The binder covers a largely nonpolar surface on a bacterial antibiotic biosynthesis monooxygenase, where helices, a proline-rich loop and the edge of a strand lie side by side. All structures here are computed, and every effect on binding is a prediction drawn from the modelled interface, not a measurement.

Target sequence: MTVITAVLEAHPGREAELETELRKLVAQVAQEPGALEYTLHRAPDHASRFYFYERYRDQAAVDAHWATPYFKHFLDCVPELCATPPVVKFYESLSAIHEHRRA

Starting binder: QNESEEERAERLLEALLPPDEVEEYLRLLEEQGGVFPDMLQVALKWADRYPSVSEEQLKEYARQIFEMMKRSWEARNQ

Backbone model:
């Protein structure tokens, strides 16, 4: 189980364009069997700030996600849409509420 | 025969990372291929076109790509 978080900051005036591209990415990632969660958020008090919470079966699933043509297309858009480099961090899950609801 | 993008990427890494890390980074880029050269091209575009992106932000991005490559390599070579 691999967890990734990503923070993206839009250029001033590019917020709607970035959201459009991020929503397209979510719709495409929905087809990936190894992507278990891919949730797009926006900071309510910072219109330019977007946040992904991502969960994948394993690193091979992450590699498959990164290898997709739509992810590579998104990378081509990033310098024009994002004011700063995305901040990406990796985590492993330790516990979740569903573990306590099934027993 | 224009190899300027690769040479520019190498110069960027040399400016951002310690020399021993640059050598390993370039080795992983050649071995892994895939999306990682594309990610580094994004850093070049920021460095070239967006002076407001700081050197520290570019260093952090380069380190993130490095971690991604190592994770991918380790998963394939276990």
């Amino acid at each position: 189980m691999t967890v990734i978080t990503a923070v993206l900051e839009a250029h001033p005036g590019r917020e709607a364009e970035l959201e459009t591209e991020l929503r397209k990415l979510v719709a495409q990632v929905a087809q990936e069997p190894g992507a278990l969660e891919y949730t797009l958020h926006r900071a309510p008090d910072h219109a330019s700030r977007f946040y992904f919470y991502e969960r994948y079966r394993d690193q091979a699933a992450v590699d498959a996600h990164w290898a997709t043509p739509y992810f590579k297309h998104f990378l081509d858009c990033v310098p024009e849409l994002c004011a700063t480099p995305p901040v990406v961090k990796f985590y492993e899950s330790l516990s979740a509420i569903h573990e306590h609801r099934r027993a | 025969q224009n190899e300027s993008e690769e040479e520019r990427a190498e110069r960027l890494l040399e400016a951002l990372l310690p020399p021993d890390e640059v050598e390993e980074y370039l080795r992983l880029l050649e071995e892994q291929g895939g999306v990682f050269p594309d990610m580094l091209q994004v850093a070049l575009k920021w460095a070239d076109r967006y002076p407001s992106v700081s050197e520290e932000q570019l260093k952090e991005y380069a380190r993130q790509i490095f971690e991604m490559m190592k994770r991918s390599w380790e998963a394939r070579n276990q």

The binder's third helix lies across the target's W66, F71, L75 and P79, while its fourth follows the target from P85 to F90. Every swap is in the binder, and each mutant is built from and compared with the best design so far, initially the starting binder.

## Mutant 1

What does V42I do in the third helix? It brings a large predicted loss. The binder's V42 nestles against the target's L75, V78 and P79, but with isoleucine the complex cannot be modelled reliably. The site may lack room for even one more carbon.

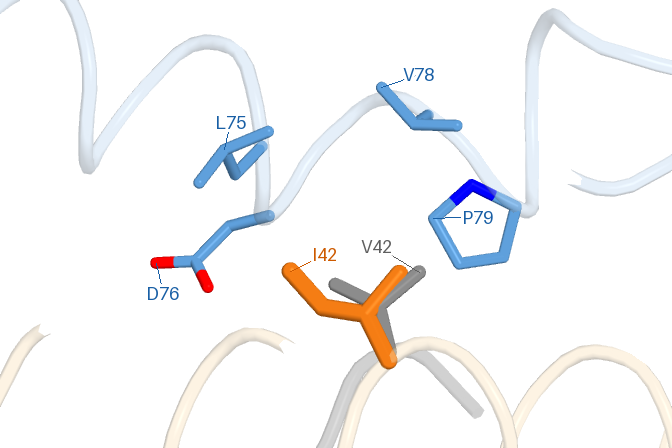
V42I near target L75, V78 and P79, with the old side chain gray, the new one orange and target residues blue. Here and below, any dashes link polar atoms that lie close in one sampled model; only those that persist from model to model count as bonds in the text.

## Mutant 2

How does V35I+M68L+R71D fare? The calculation strongly disfavors it. The binder's V35 and M68 flank target W66, and its R71 rests on target F90. Reshaping the nonpolar pair and reversing the charge leaves no dependable binding arrangement, and no single swap can be blamed.

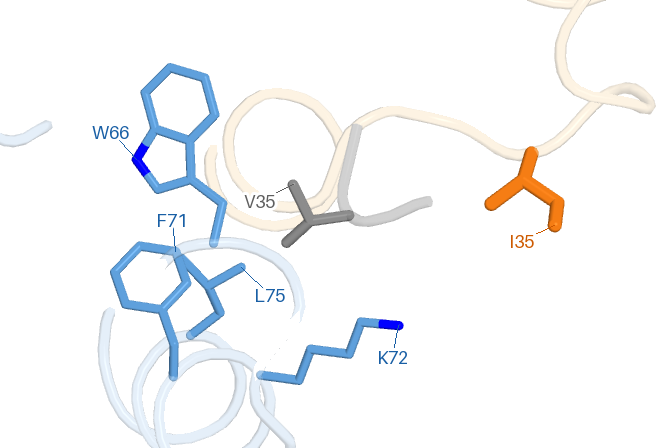
V35I laid onto the earlier pose, with target W66, F71, K72 and L75.

## Mutant 3

What follows from F36M+M39Q+Y50D? A large predicted loss. Binder position 36 lets go of target W66, and position 39 keeps target L75 but loses W66 and F71. D50 gives up the tyrosine's hold on target H11 and P79. The binder's V35 also loses its contacts, so uncovering the target's aromatic patch is a plausible cause.

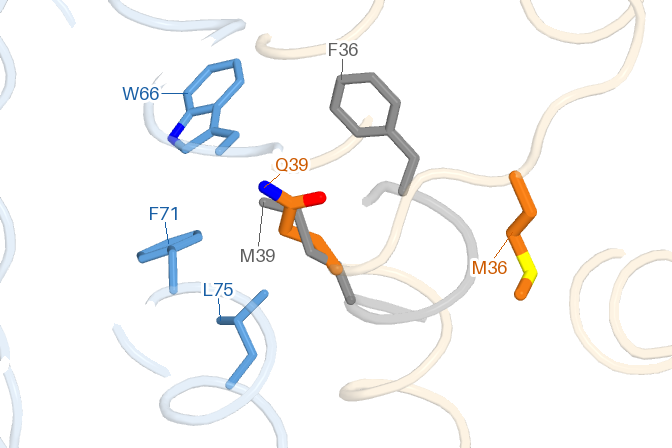
M39Q and F36M with target W66, F71 and L75.

## Mutant 4

What about E67A, in the fourth helix? It is heavily disfavored by the calculation. The binder's E67 lies against target F90, which alanine fails to reach. Farther off, the binder's M39 loses target F71 and L75. The glutamate's carbon stem may help seat the whole binder.

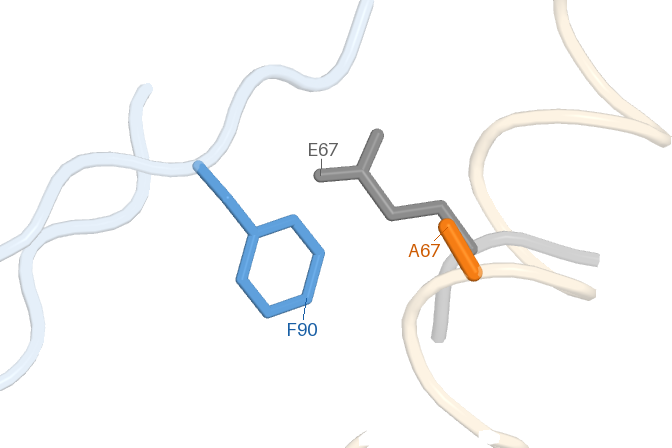
E67A beside target F90.

## Mutant 5

How does M68H compare? The predicted loss is large. The binder's M68 fits among target W66, V88 and F90, whereas the histidine mutant has no trustworthy placement. A rigid, polar ring probably suits this greasy hollow less well than a flexible methionine.

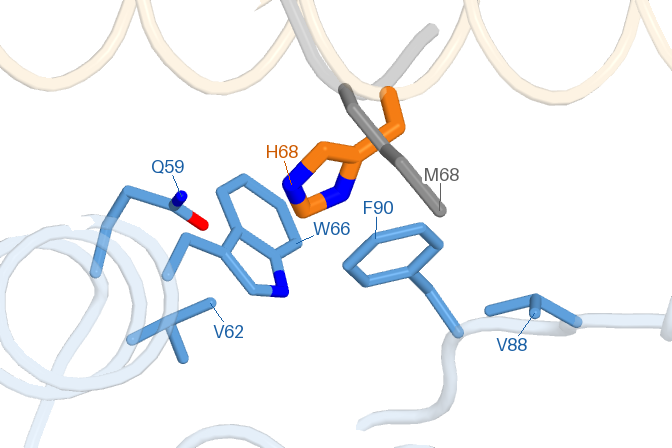
M68H laid onto the earlier pose, with target W66, V88 and F90.

## Mutant 6

What comes of G34M+E67D+R71Y? The calculation weighs heavily against it. The binder's loop residue G34 only grazes target K72, while its E67 and R71 both lean on target F90. The mutant's position on the target is uncertain. Altered packing around F90 could be responsible, as could losing a flexible glycine.

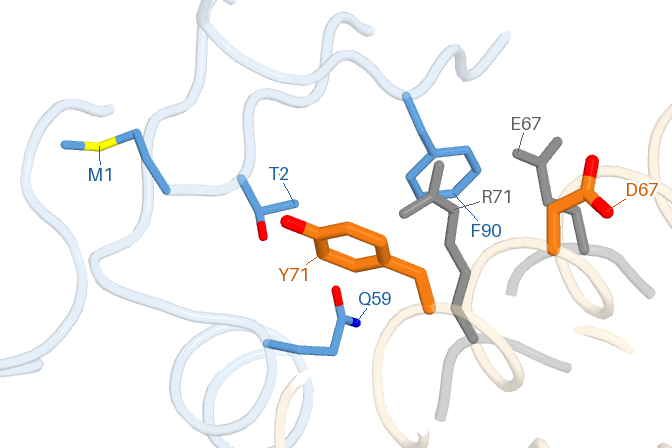
R71Y and E67D with target Q59 and F90.

## Mutant 7

What happens with V35N, in the third helix? It gives a predicted loss. Valine touches target W66, F71 and K72. Asparagine keeps K72 and hydrogen-bonds to the target backbone at W66 and T68, but gives up packing against the rings. The new bonds apparently do not repay the lost nonpolar contact.

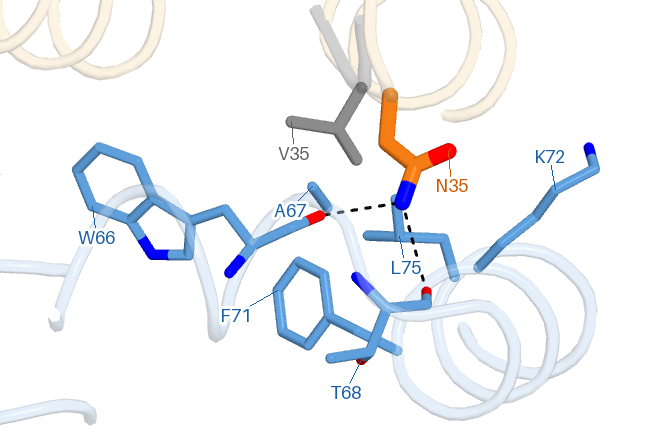
V35N with target W66, T68, F71 and K72.

## Mutant 8

Where does V42Y+W46Q+S72N land? Far behind, with a large predicted loss. The binder's V42 and W46 cover the target around V78 and P79, and its S72 hydrogen-bonds to target D63. No convincing complex emerges. Crowding at position 42 would agree with V42I, though removing the ring at 46 or enlarging the serine may also matter.

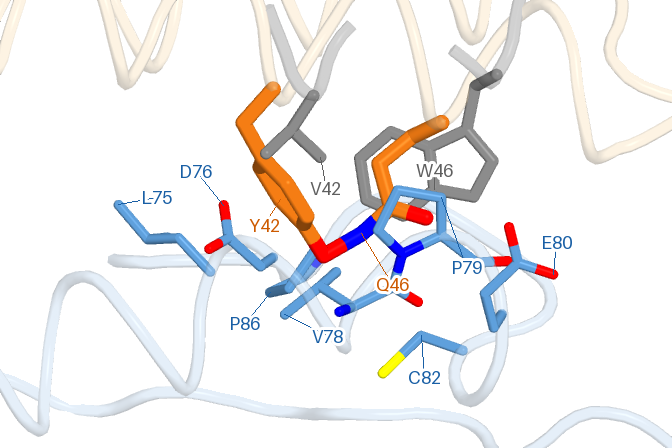
W46Q and V42Y laid onto the earlier pose, with target L75, V78, P79 and C82.

## Mutant 9

What does E60Q+Q64E+M68A do to the fourth helix? It is strongly disfavored by the calculation. The binder's E60 has no regular partner, its Q64 hydrogen-bonds to the target backbone at P86 and V88, and its M68 fills the hollow beside target W66. The mutant cannot be placed with confidence. Glutamate cannot donate hydrogen bonds as glutamine does, and alanine would leave a gap, but these effects are not separable here.

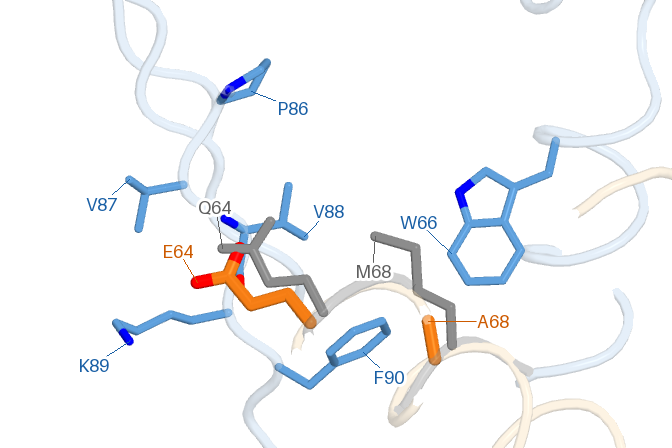
Q64E and M68A laid onto the earlier pose, with target W66, P86, V88 and F90.

## Mutant 10

And F36V+Q64L+M68F? Here the predicted loss is large. Binder position 36, against target W66, shrinks; position 64, along the target strand, loses its amide; and position 68 becomes a stiff ring. The modelled arrangement is unreliable. All the new side chains are nonpolar, which suggests that greasiness without the matching shape is not enough.

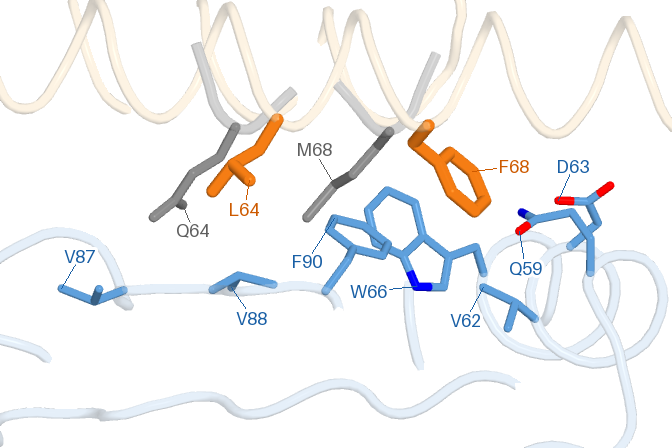
M68F and Q64L with target W66, V87, V88 and F90.

## Mutant 11

How does the calculation treat K45F+Q57I+E60D? It disfavors the mutant sharply. The binder's F45 still touches target P79, I57 keeps target P85 but loses T84, and D60 remains unpaired. Elsewhere, the binder's M39 and V42 lose target L75 and V78, respectively, and its W46 loses a hydrogen bond to the backbone of target C82. The third helix may sit less snugly.

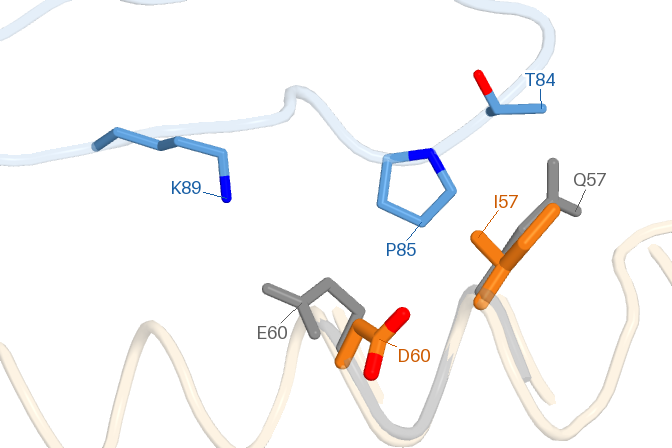
Q57I and E60D with target T84, P85 and K89.

## Mutant 12

What is the effect of W46F, in the third helix? A predicted gain, and it becomes the best design so far. Tryptophan touches target V78, P79 and T84 through P86, and hydrogen-bonds to the backbone of C82. Phenylalanine gives up that bond and P86, but adds packing against C82 and A83. Nearby, the binder's Y50 gains a hydrogen bond to target H11. The smaller ring seems to fit the loop better.

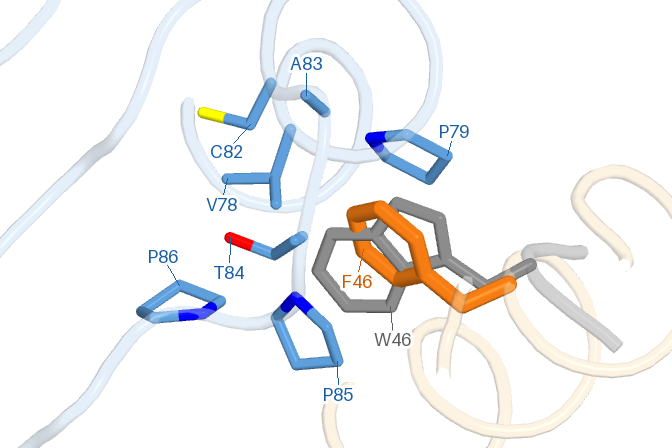
W46F with target V78, P79 and C82 through P86.

## Mutant 13

With W46F carried forward, what does P37S+Q64A+E74A do? It is favored by the calculation and takes over as the best design so far. Binder positions 37 and 74 make no lasting target contact before or after. A64 loses glutamine's bonds to the target backbone and only brushes V88 and F90. Meanwhile, the binder's E60 forms a salt bridge with target K89, and its V42 regains target V78, lost with W46F. A small residue at 64 might let the helix settle, but no swap can be credited alone.

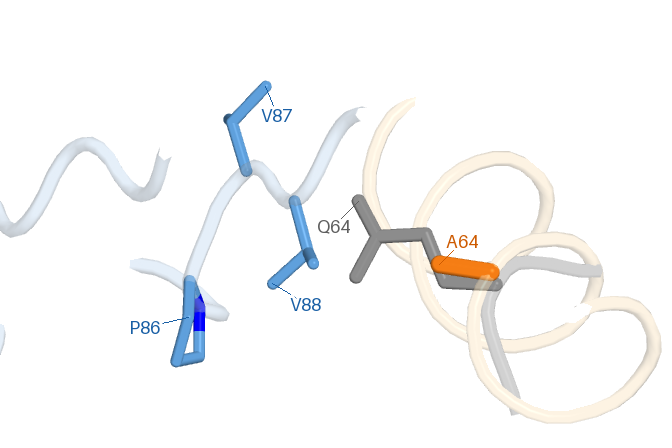
Q64A with target P86, V87 and V88.

## Mutant 14

What does R11A+D38M+F46Y change? The prediction is essentially level, so the swaps are not kept. Binder position 11 stays off the interface, and M38 touches target K72 as aspartate did. Y46 retains most of the ring's packing and adds hydrogen bonds to the target backbone at V78, C82 and T84, while the binder's Y50 loses its bond to target H11. These changes may offset one another.

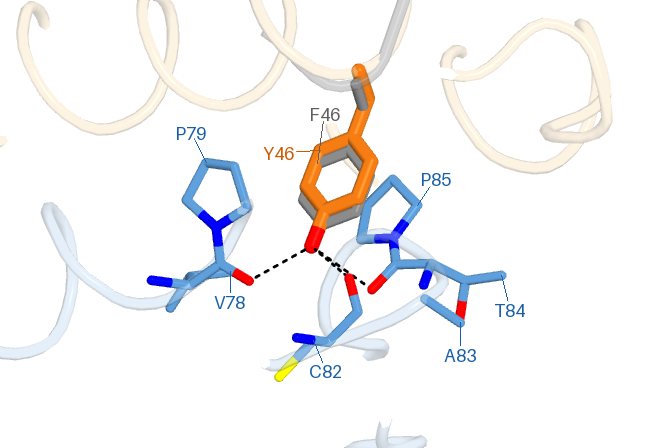
F46Y with target V78, P79, C82, T84 and P85.

## Mutant 15

How does Q1S+D48E+Y50K turn out? The calculation shows no real preference, and mutant 13 stays. Binder positions 1 and 48 remain clear of the target. K50 drops the tyrosine's contacts with target H11 and P79. The binder's R49, however, trades its salt bridge with target E80 for hydrogen bonds to the target backbone at P79 and C82, perhaps compensating.

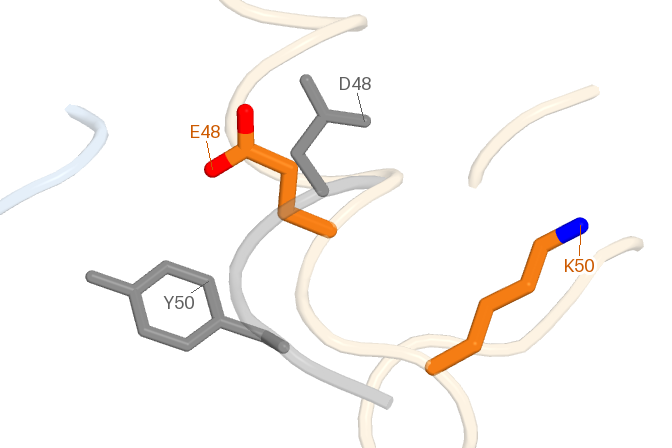
Y50K and D48E, with the old binder laid onto the new pose and no target residue near enough to draw.

## Mutant 16

What about E60T, in the fourth helix? It is neutral in the calculation and is not adopted. Threonine loses the salt bridge to target K89 and finds no other partner. That charge pair evidently contributes little, so it is an unlikely explanation for the predicted gain of mutant 13.

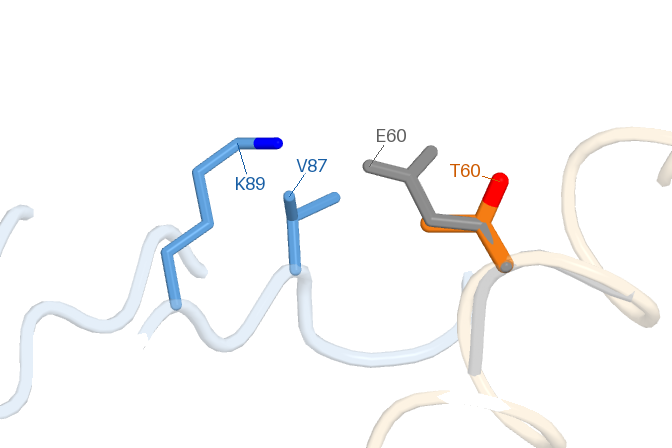
E60T with target V87 and K89.

## Mutant 17

What does E5L do in the first helix? Predicted binding is about unchanged, and the swap is left out. Neither side chain engages the target. The binder's D38 picks up a salt bridge with target K72, which brings no evident benefit.

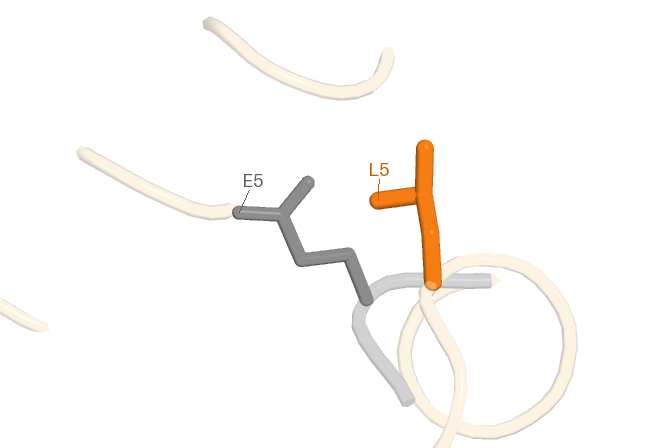
E5L, with no target residue near enough to draw.

The best design overall is mutant 13, which carries P37S+W46F+Q64A+E74A. Its modelled interface is confident, and it shows a large predicted gain over the starting binder.

Final binder: QNESEEERAERLLEALLPPDEVEEYLRLLEEQGGVFSDMLQVALKFADRYPSVSEEQLKEYARAIFEMMKRSWAARNQ

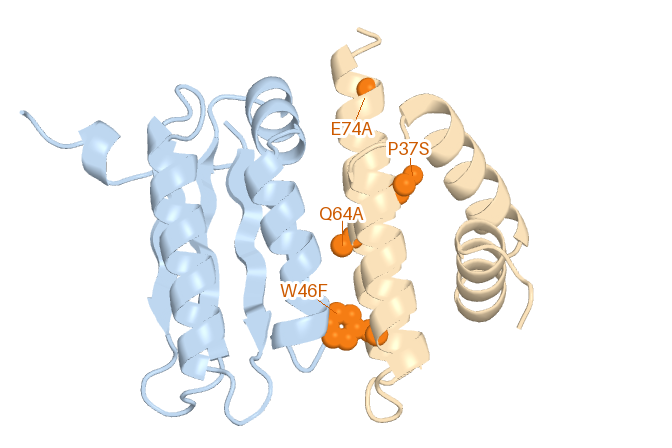
The whole final complex, with the target pale blue, the binder pale orange and side chains that differ from the start as orange spheres.

The predictions favor closely fitted nonpolar side chains on this target. The binder's V35, F36 and M39 cover the patch around target W66, its compact V42 meets target L75, V78 and P79, and its flexible M68 lies among target W66, V88 and F90. Binder position 46 suits a single aromatic ring against the target loop: phenylalanine is preferred to tryptophan, and tyrosine appears tolerated. Position 67 does better with glutamate, which reaches target F90, than with alanine. Alanine is acceptable at 64, and positions 5 and 60 allow some freedom, as 50 may.

The calculations argue against polar replacements at binder positions 35 and 68, extra bulk at 42, and trimming 67. Added hydrogen bonds or salt bridges do not reliably improve predicted binding, so they are a poor reason to give up good packing.